Client: The binder covers a mostly helical surface on a phage tail assembly protein from Paenibacillus.

The target sequence is: MEIKLVIDKKEKTFTVPFVSARMLRKSVEFSKTRNTSDLSPEDLDEMADYTVDLFGAQFTRDNVYDGLSSHEFIPTVMYLMNAAVSKVNDDAGGNEDPNVRARA

The starting nanobody is: QVQLQESGGGLVQAGGSLRLSCAASGGDLFLQAMAWFRQAPGKAREFAAGIVWANDGTDYEDSVKGRFTISRDNAKNTMYLQMNSLKPEDTAVYYCAAASLNIYFSMSNPDSYDYWGKGTQVTVSS

In silico complex, binder last:
């Protein structure tokens, strides 16, 4: 999972080292309480802060706001939330280590 | 309401190439992803290739990997599918699909997509 931000006029790539259950919980909560067609400025701040927290504060809220075009911001955060929810199944179309899933 | 229009289908000999285009217009332009699905005669519609709208991340069905390349042009809201080394088995109606923002989105699941084009026929002769 990665994000590309323009910082100091250069595109920089950051990766997520670890997706915590807290971030999963935040993604689900946002999805149930907000309509992406009707977001307040405070909702946008929360989306930017979600992104900062997800990446372990490798960049700031201002870096997120300034590093993404206005058209990219909402889709990028929604992608990250989707990835946080579905990380276990993402690359393999739901394929996990069968030994882990098969153990009761 | 997003509207999708495919173009670029047609008849080609095996080993040939085609480039499909899908233009997205209307409604909100905040998409989760766009994809190509294909349906051969008498078969179910299946995922071929998809692209994440946020970061251009791509995914491919195994049978087309290395031969098909999906891309997009952000300025025109247009997705492309470059199809090389075509085989008779690639003969199908190719459908463009688009998904609204959704944290539960799954790339290869047709139920994740809210908008569908009319389809364009691709025929590969042996």
């Amino acid at each position: 999972m990665e994000i590309k931000l323009v910082i100091d006029k250069k595109e920089k790539t950051f990766t997520v080292p670890f997706v915590s259950a807290r971030m999963l919980r935040k993604s689900v909560e946002f999805s149930k309480t907000r309509n992406t067609s009707d977001l307040s400025p405070e909702d946008l701040d929360e989306m930017a802060d979600y992104t900062v927290d997800l990446f372990g504060a490798q960049f700031t809220r201002d870096n997120v706001y300034d590093g993404l075009s206005s058209h990219e911001f909402i889709p990028t955060v929604m992608y990250l939330m989707n990835a946080a929810v579905s990380k276990v199944n993402d690359d393999a179309g739901g394929n996990e280590d069968p030994n882990v899933r098969a153990r009761a | 309401q997003v509207q999708l229009q495919e173009s670029g289908g047609g008849l080609v000999q095996a080993g040939g190439s085609l480039r499909l285009s899908c233009a997205a217009s209307g409604g909100d332009l905040f998409l989760q992803a766009m994809a190509w699905f294909r349906q051969a005669p008498g078969k179910a519609r299946e995922f071929a290739a998809g692209i994440v709208w946020a970061n251009d991340g791509t995914d491919y069905e195994d049978s087309v990997k290395g031969r098909f390349t999906i891309s997009r042009d952000n300025a025109k809201n247009t997705m492309y599918l470059q199809m090389n080394s075509l085989k008779p088995e690639d003969t199908a109606v190719y459908y463009c699909a688009a998904a609204s923002l959704n944290i539960y989105f799954s790339m290869s699941n047709p139920d994740s997509y809210d908008y569908w084009g009319k389809g364009t026929q691709v025929t590969v002769s042996s």

What is that surface like?

Consultant: It is largely nonpolar. One helical stretch of the target presents Ile74, Pro75, Met78, Tyr79, Met81, Asn82 and Val85, with Ser27 and Ser31 on a neighboring helix. All three CDR loops reach it. Numbering is sequential along each chain, with no antibody scheme. Every structure and binding effect here is computed rather than measured.

Client: What does I103V do? In CDR3, Ile103 rests against the target's Ser27, Ser31, Met78, Met81 and Val85, and its backbone hydrogen-bonds to Asn82.

Consultant: It is predicted to diminish binding sharply, and the variant has no reliable pose. Valine is one carbon shorter, so this particular design may depend on isoleucine's extra reach. The starting design stays.

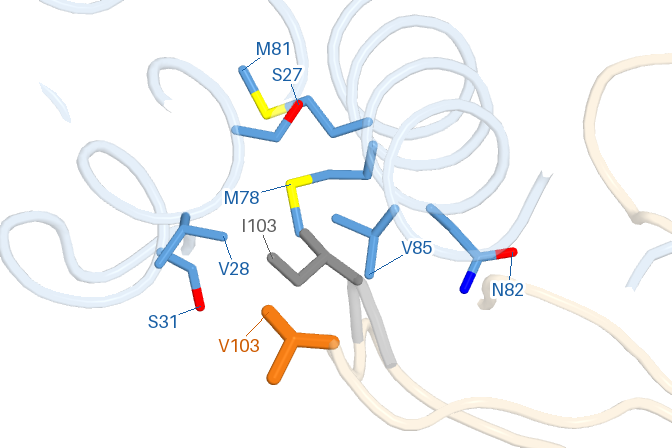
I103V laid onto the earlier pose, with the old side chain gray, the new one orange and target residues, including Met78, Met81 and Val85, blue. Dashes in these pictures mark polar contacts in a single prediction; some don't hold up in repeat predictions, and the text doesn't count them.

Client: What about A54V, G57D and Y104F together? In CDR2, Ala54 touches the target's Pro75 and Tyr79, while Gly57 has no steady contact. Tyr104 in CDR3 meets Val85.

Consultant: The combination is expected to help, and becomes the best design so far. The pose shifts: Val54 keeps alanine's partners, Asp57 hydrogen-bonds to Tyr79, and Phe104 reaches the target's Val28 and Ser31 as well as Val85. Fuller nonpolar packing and the new bond could both contribute, but no mutation can be credited alone.

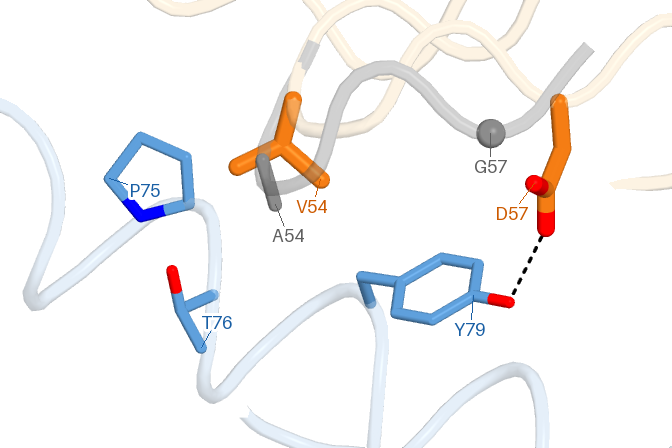
A54V and G57D beside target Pro75, Thr76 and Tyr79.

Client: On that design, how do V54S and N55S fare? Val54 lies on Pro75 and Tyr79, and the binder's Asn55 just grazes Tyr79.

Consultant: The pair is expected to hurt badly, with no dependable pose. Serine probably makes a poor cover for the proline and tyrosine rings, though the change at 55 may share the blame.

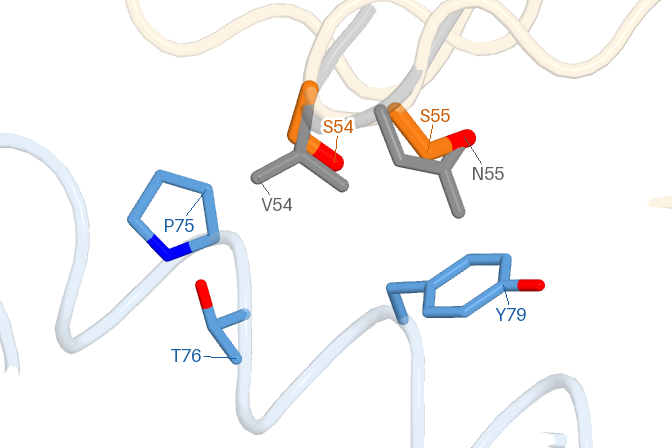
V54S and N55S laid onto the earlier pose near target Pro75, Thr76 and Tyr79.

Client: And Q32D? Gln32, in CDR1, brushes the target's Met78, Tyr79 and Asn82.

Consultant: That is predicted to diminish binding, and the docking becomes uncertain. Even a light contact may sit somewhere too sheltered from water to suit a charge.

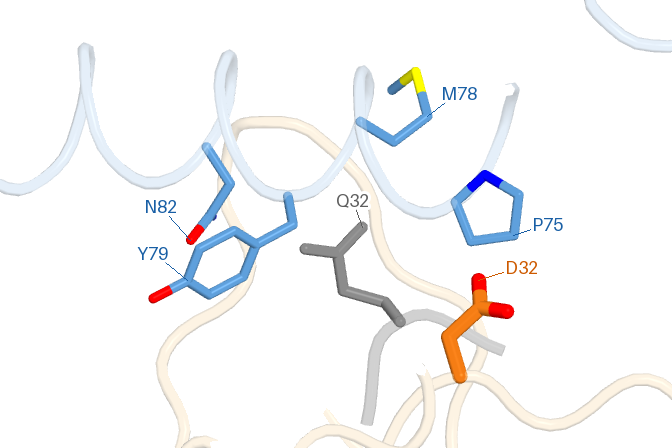
Q32D near target Pro75, Met78, Tyr79 and Asn82.

Client: Asp56 in CDR2 makes no lasting contact with the target. What happens with D56G?

Consultant: Predicted binding is about the same. Glycine makes no contact either, so the side chain seems dispensable. The best design so far keeps Asp56.

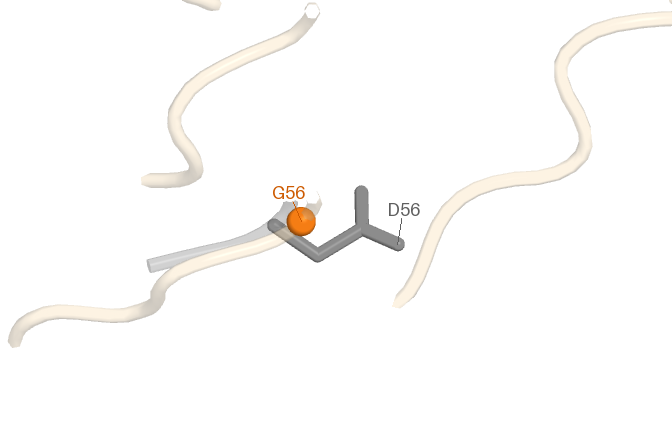
D56G, with no target residue close enough to draw.

Client: How about S108R, where the CDR3 serine has no steady partner on the target?

Consultant: It is expected neither to help nor to hurt, and is not kept. Arginine finds no partner despite its length, presumably staying in solvent.

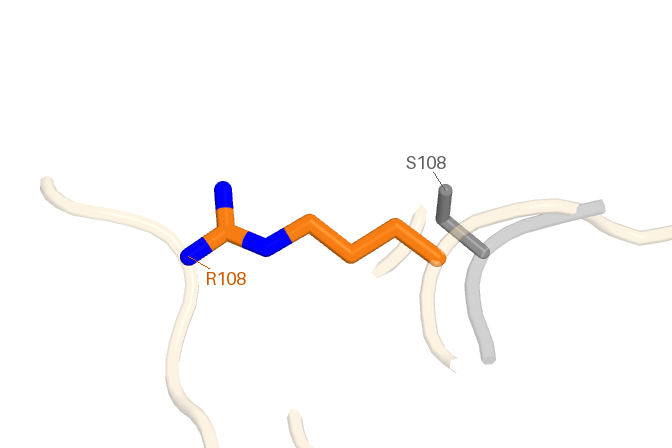
S108R, with no target residue within drawing range.

Client: Asp59 in CDR2 also lacks a stable target contact. What does D59E give?

Consultant: Little change in predicted binding, so Asp59 stays. The pose shifts and the longer glutamate reaches Pro98 in a target loop, but that contact apparently adds little.

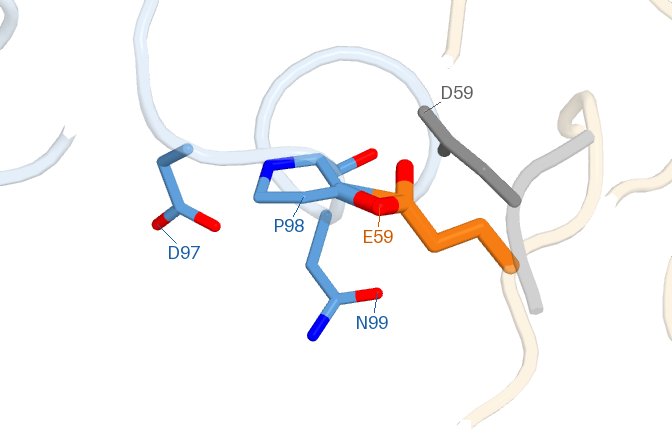
D59E near target Asp97, Pro98 and Asn99.

Client: And D59L, at the same position?

Consultant: Leucine there is expected to hurt. The pose moves, and Leu59 settles against nothing on the target. The contacts don't explain the loss, though an exposed site may simply prefer a polar side chain.

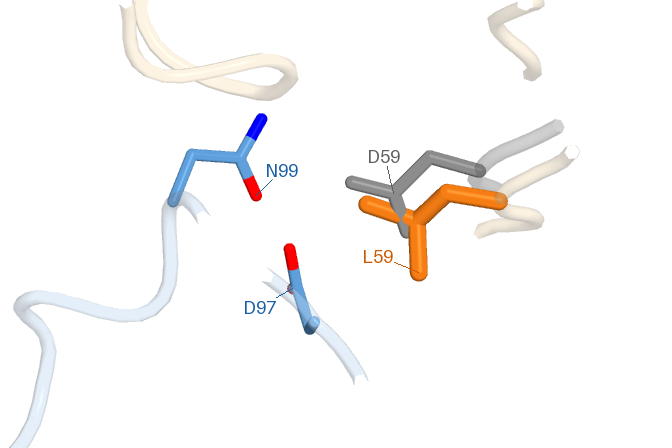
D59L near target Asp97 and Asn99.

Client: What of L101F with I103F in CDR3? Leu101 contacts Pro75 and Met78. Ile103 now meets Ser27, Ser31, Met78 and Met81, with its backbone bonded to Asn82.

Consultant: Together they are predicted to diminish binding severely, and no credible pose emerges. Two rigid rings may be too bulky around the target's Met78, where smaller aliphatic side chains fit.

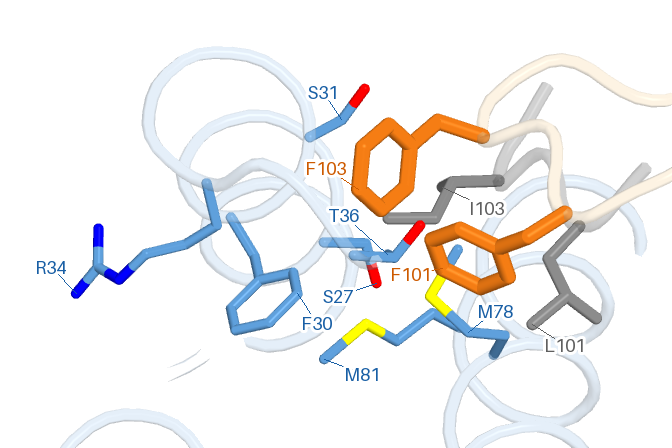
L101F and I103F laid onto the earlier pose near target Ser27, Ser31, Met78 and Met81.

Client: Suppose the variant has V54L, N102W and F105S. Val54 covers Pro75 and Tyr79. In CDR3, Asn102 lightly touches Met78 and Asn82, and the backbone of Phe105 hydrogen-bonds to Asn82.

Consultant: That set is expected to hurt greatly, leaving the pose unresolved. Leucine or tryptophan could crowd the interface, or losing the phenylalanine ring could loosen CDR3. These possibilities can't be separated.

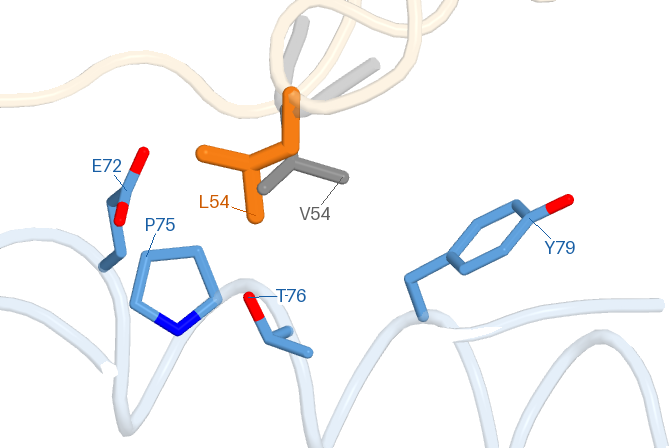
V54L laid onto the earlier pose near target Glu72, Pro75, Thr76 and Tyr79.

Client: How does D57M do alongside L101F? Asp57 hydrogen-bonds to Tyr79, and Leu101 sits on Pro75 and Met78.

Consultant: This variant is predicted to diminish binding. In a shifted pose, Met57 only skims Tyr79, and Phe101 keeps Met78 but trades Pro75 for the target's Thr36. The binder's Ile103 also loses Met78. The missing hydrogen bond, the disturbed packing or both could be responsible.

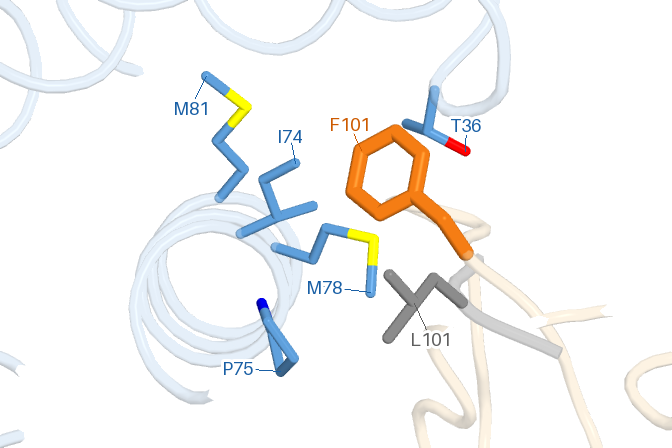
L101F among target Thr36, Ile74, Pro75, Met78 and Met81.

Client: Val52 in CDR2 leans on the target's Tyr79. What is the prediction for V52S?

Consultant: It is expected to hurt, and the binder's placement becomes unreliable. A small polar side chain probably loses the nonpolar contact that valine makes with the ring.

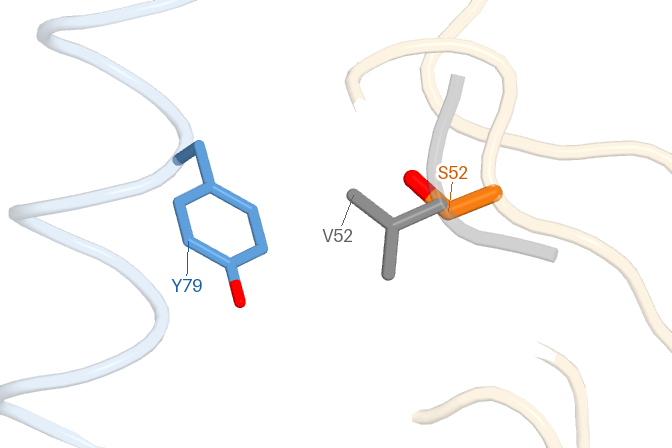
V52S beside target Tyr79.

Client: And F104E? Phe104 lies across the target's Val28, Ser31 and Val85.

Consultant: Binding is predicted to diminish steeply, with no trustworthy pose. Glutamate would put a charge against valines, which likely offer nothing to repay its loss of water.

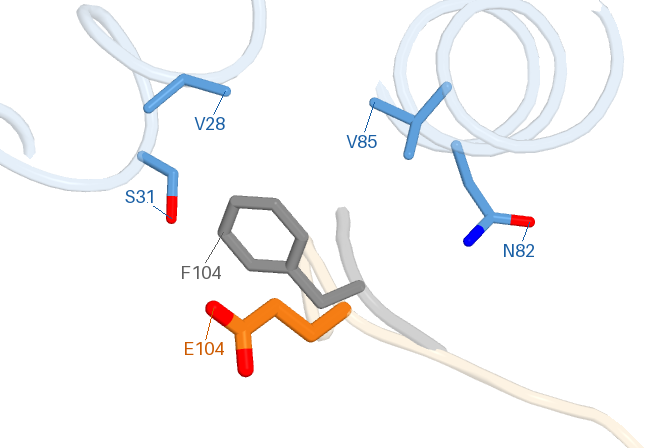
F104E laid onto the earlier pose near target Val28, Ser31, Asn82 and Val85.

Client: What about F30M with D56G? The binder's Phe30, in CDR1, now touches Pro75, while Asp56 has no steady contact.

Consultant: The pair is predicted to boost binding, making this the best design so far. Met30 contacts both Ile74 and Pro75, and Gly56 remains off the target. Since D56G alone changes little, methionine is the likelier source, perhaps because its flexible chain follows the surface better than a ring.

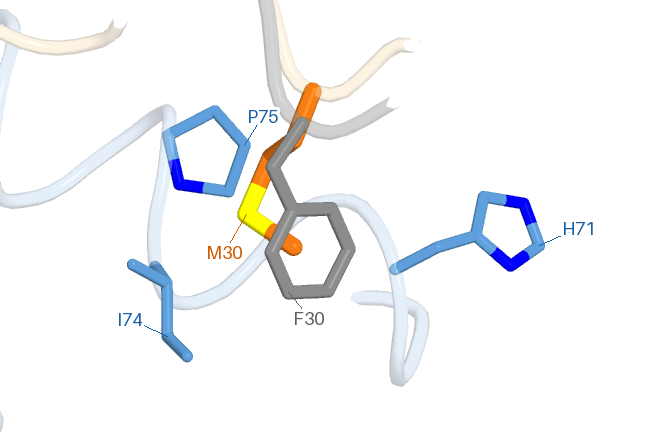
F30M near target His71, Ile74 and Pro75.

Client: From there, what do Q32F and F104L do? Gln32 skims Met78, Tyr79 and Asn82, and Phe104 covers Val28, Ser31 and Val85.

Consultant: They are expected to hurt substantially, and the variant finds no convincing pose. A ring at 32 may be too large, or leucine at 104 may cover too little of the valine patch. Either could account for it.

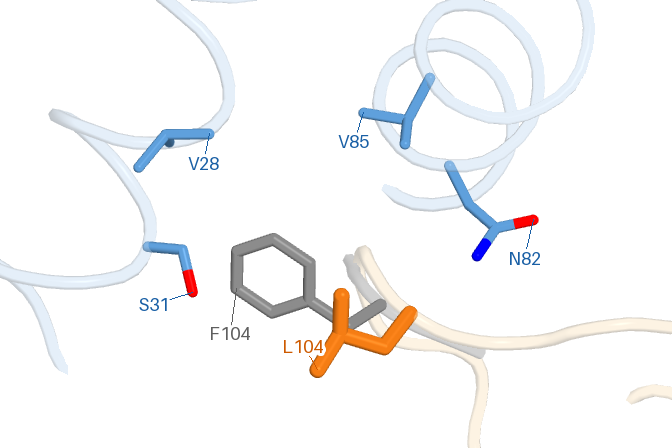
F104L near target Val28, Ser31, Asn82 and Val85.

Client: And V52I with F105L? Val52 contacts Tyr79, and Phe105 bonds to Asn82 through its backbone.

Consultant: These are predicted to diminish binding. Ile52 still meets Tyr79 and Leu105 keeps the backbone bond, so the contacts leave the loss unexplained. The pose does shift, which may reflect altered loop shapes.

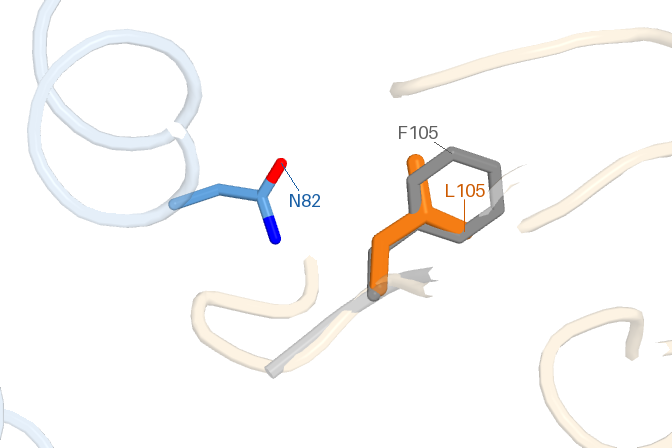
F105L beside target Asn82.

Client: What does I103V do on the best design so far? Here Ile103 touches Ser27, Ser31, Met78 and Met81, with the backbone bond to Asn82.

Consultant: In this setting it is predicted to boost binding, and the variant becomes the best design so far. The pose shifts, and Val103 retains all those partners, so the contacts don't explain the gain. The contrast with the same mutation in the starting design suggests that the surroundings matter. Ile103 reaches Val85 there but not here, so its extra carbon may no longer be useful.

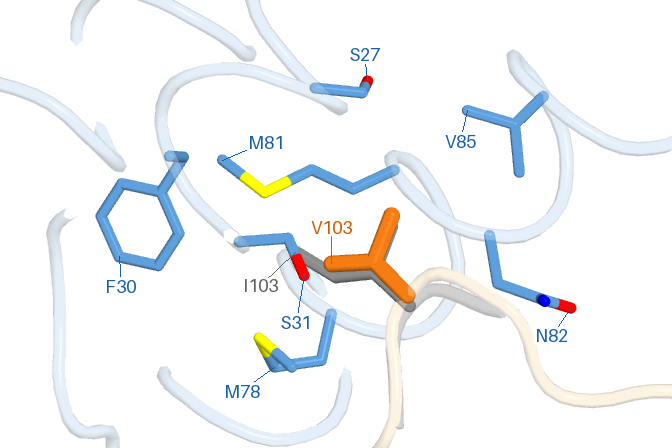
I103V among target Ser27, Ser31, Met78, Met81 and Asn82.

Client: How about V54D with D59R? Val54 rests on Pro75 and Tyr79, and Asp59 has no steady target contact.

Consultant: This is expected to hurt heavily, and no pose is well supported. A charge against those rings is a plausible cause, though the charge reversal at 59 may contribute. Neither mutation is kept.

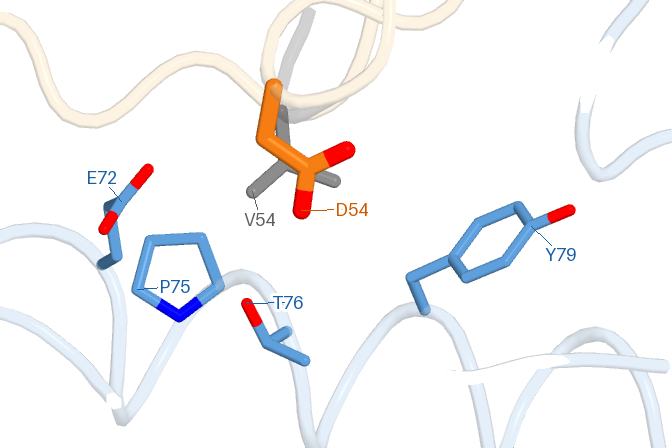
V54D laid onto the earlier pose near target Glu72, Pro75, Thr76 and Tyr79.

Client: Which design comes out best overall?

Consultant: The one carrying F30M, A54V, D56G, G57D, I103V and Y104F. Its predicted binding is far better than the starting design's, although confidence in the modelled interface is only moderate.

Its sequence is: QVQLQESGGGLVQAGGSLRLSCAASGGDLMLQAMAWFRQAPGKAREFAAGIVWVNGDTDYEDSVKGRFTISRDNAKNTMYLQMNSLKPEDTAVYYCAAASLNVFFSMSNPDSYDYWGKGTQVTVSS

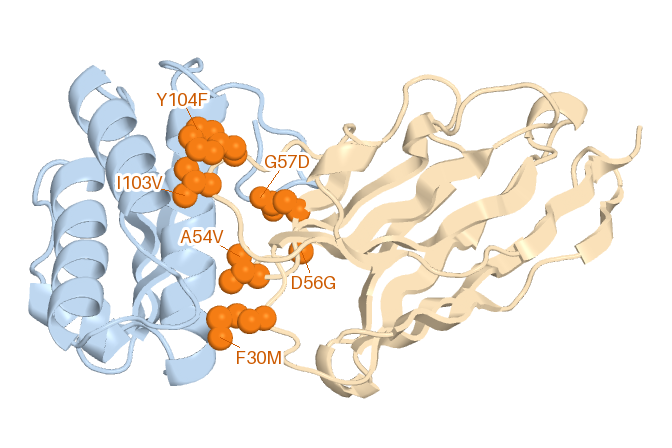
The final complex, with the target pale blue, the binder pale orange and side chains that differ from the start as orange spheres.

Client: So what does this target want from a binder?

Consultant: The predictions favor closely fitted nonpolar side chains, anchored by hydrogen bonds. On the binder, that means flexible Met30 against the target's Pro75, compact Val52 and Val54 at Tyr79, with Val54 also on Pro75, and Asp57 bonding to Tyr79. In CDR3, Leu101 covers Pro75 and Met78, and aromatic Phe104 covers Val28 and Val85. Position 103 needs a branched aliphatic residue among Ser27, Ser31, Met78 and Met81, with valine favored only once the other mutations are present. The backbones of 103 and 105 bond to Asn82, and the predictions favor keeping Phe105 and Gln32.

They disfavor serine at 52, an acid at 32 or 104, and leucine at 59. Less certainly, because those mutations come in combinations, they also disfavor polar residues at 54 and rings at 101 and 103. Changes away from the contact surface, at 56 or 108, offer little predicted gain on their own.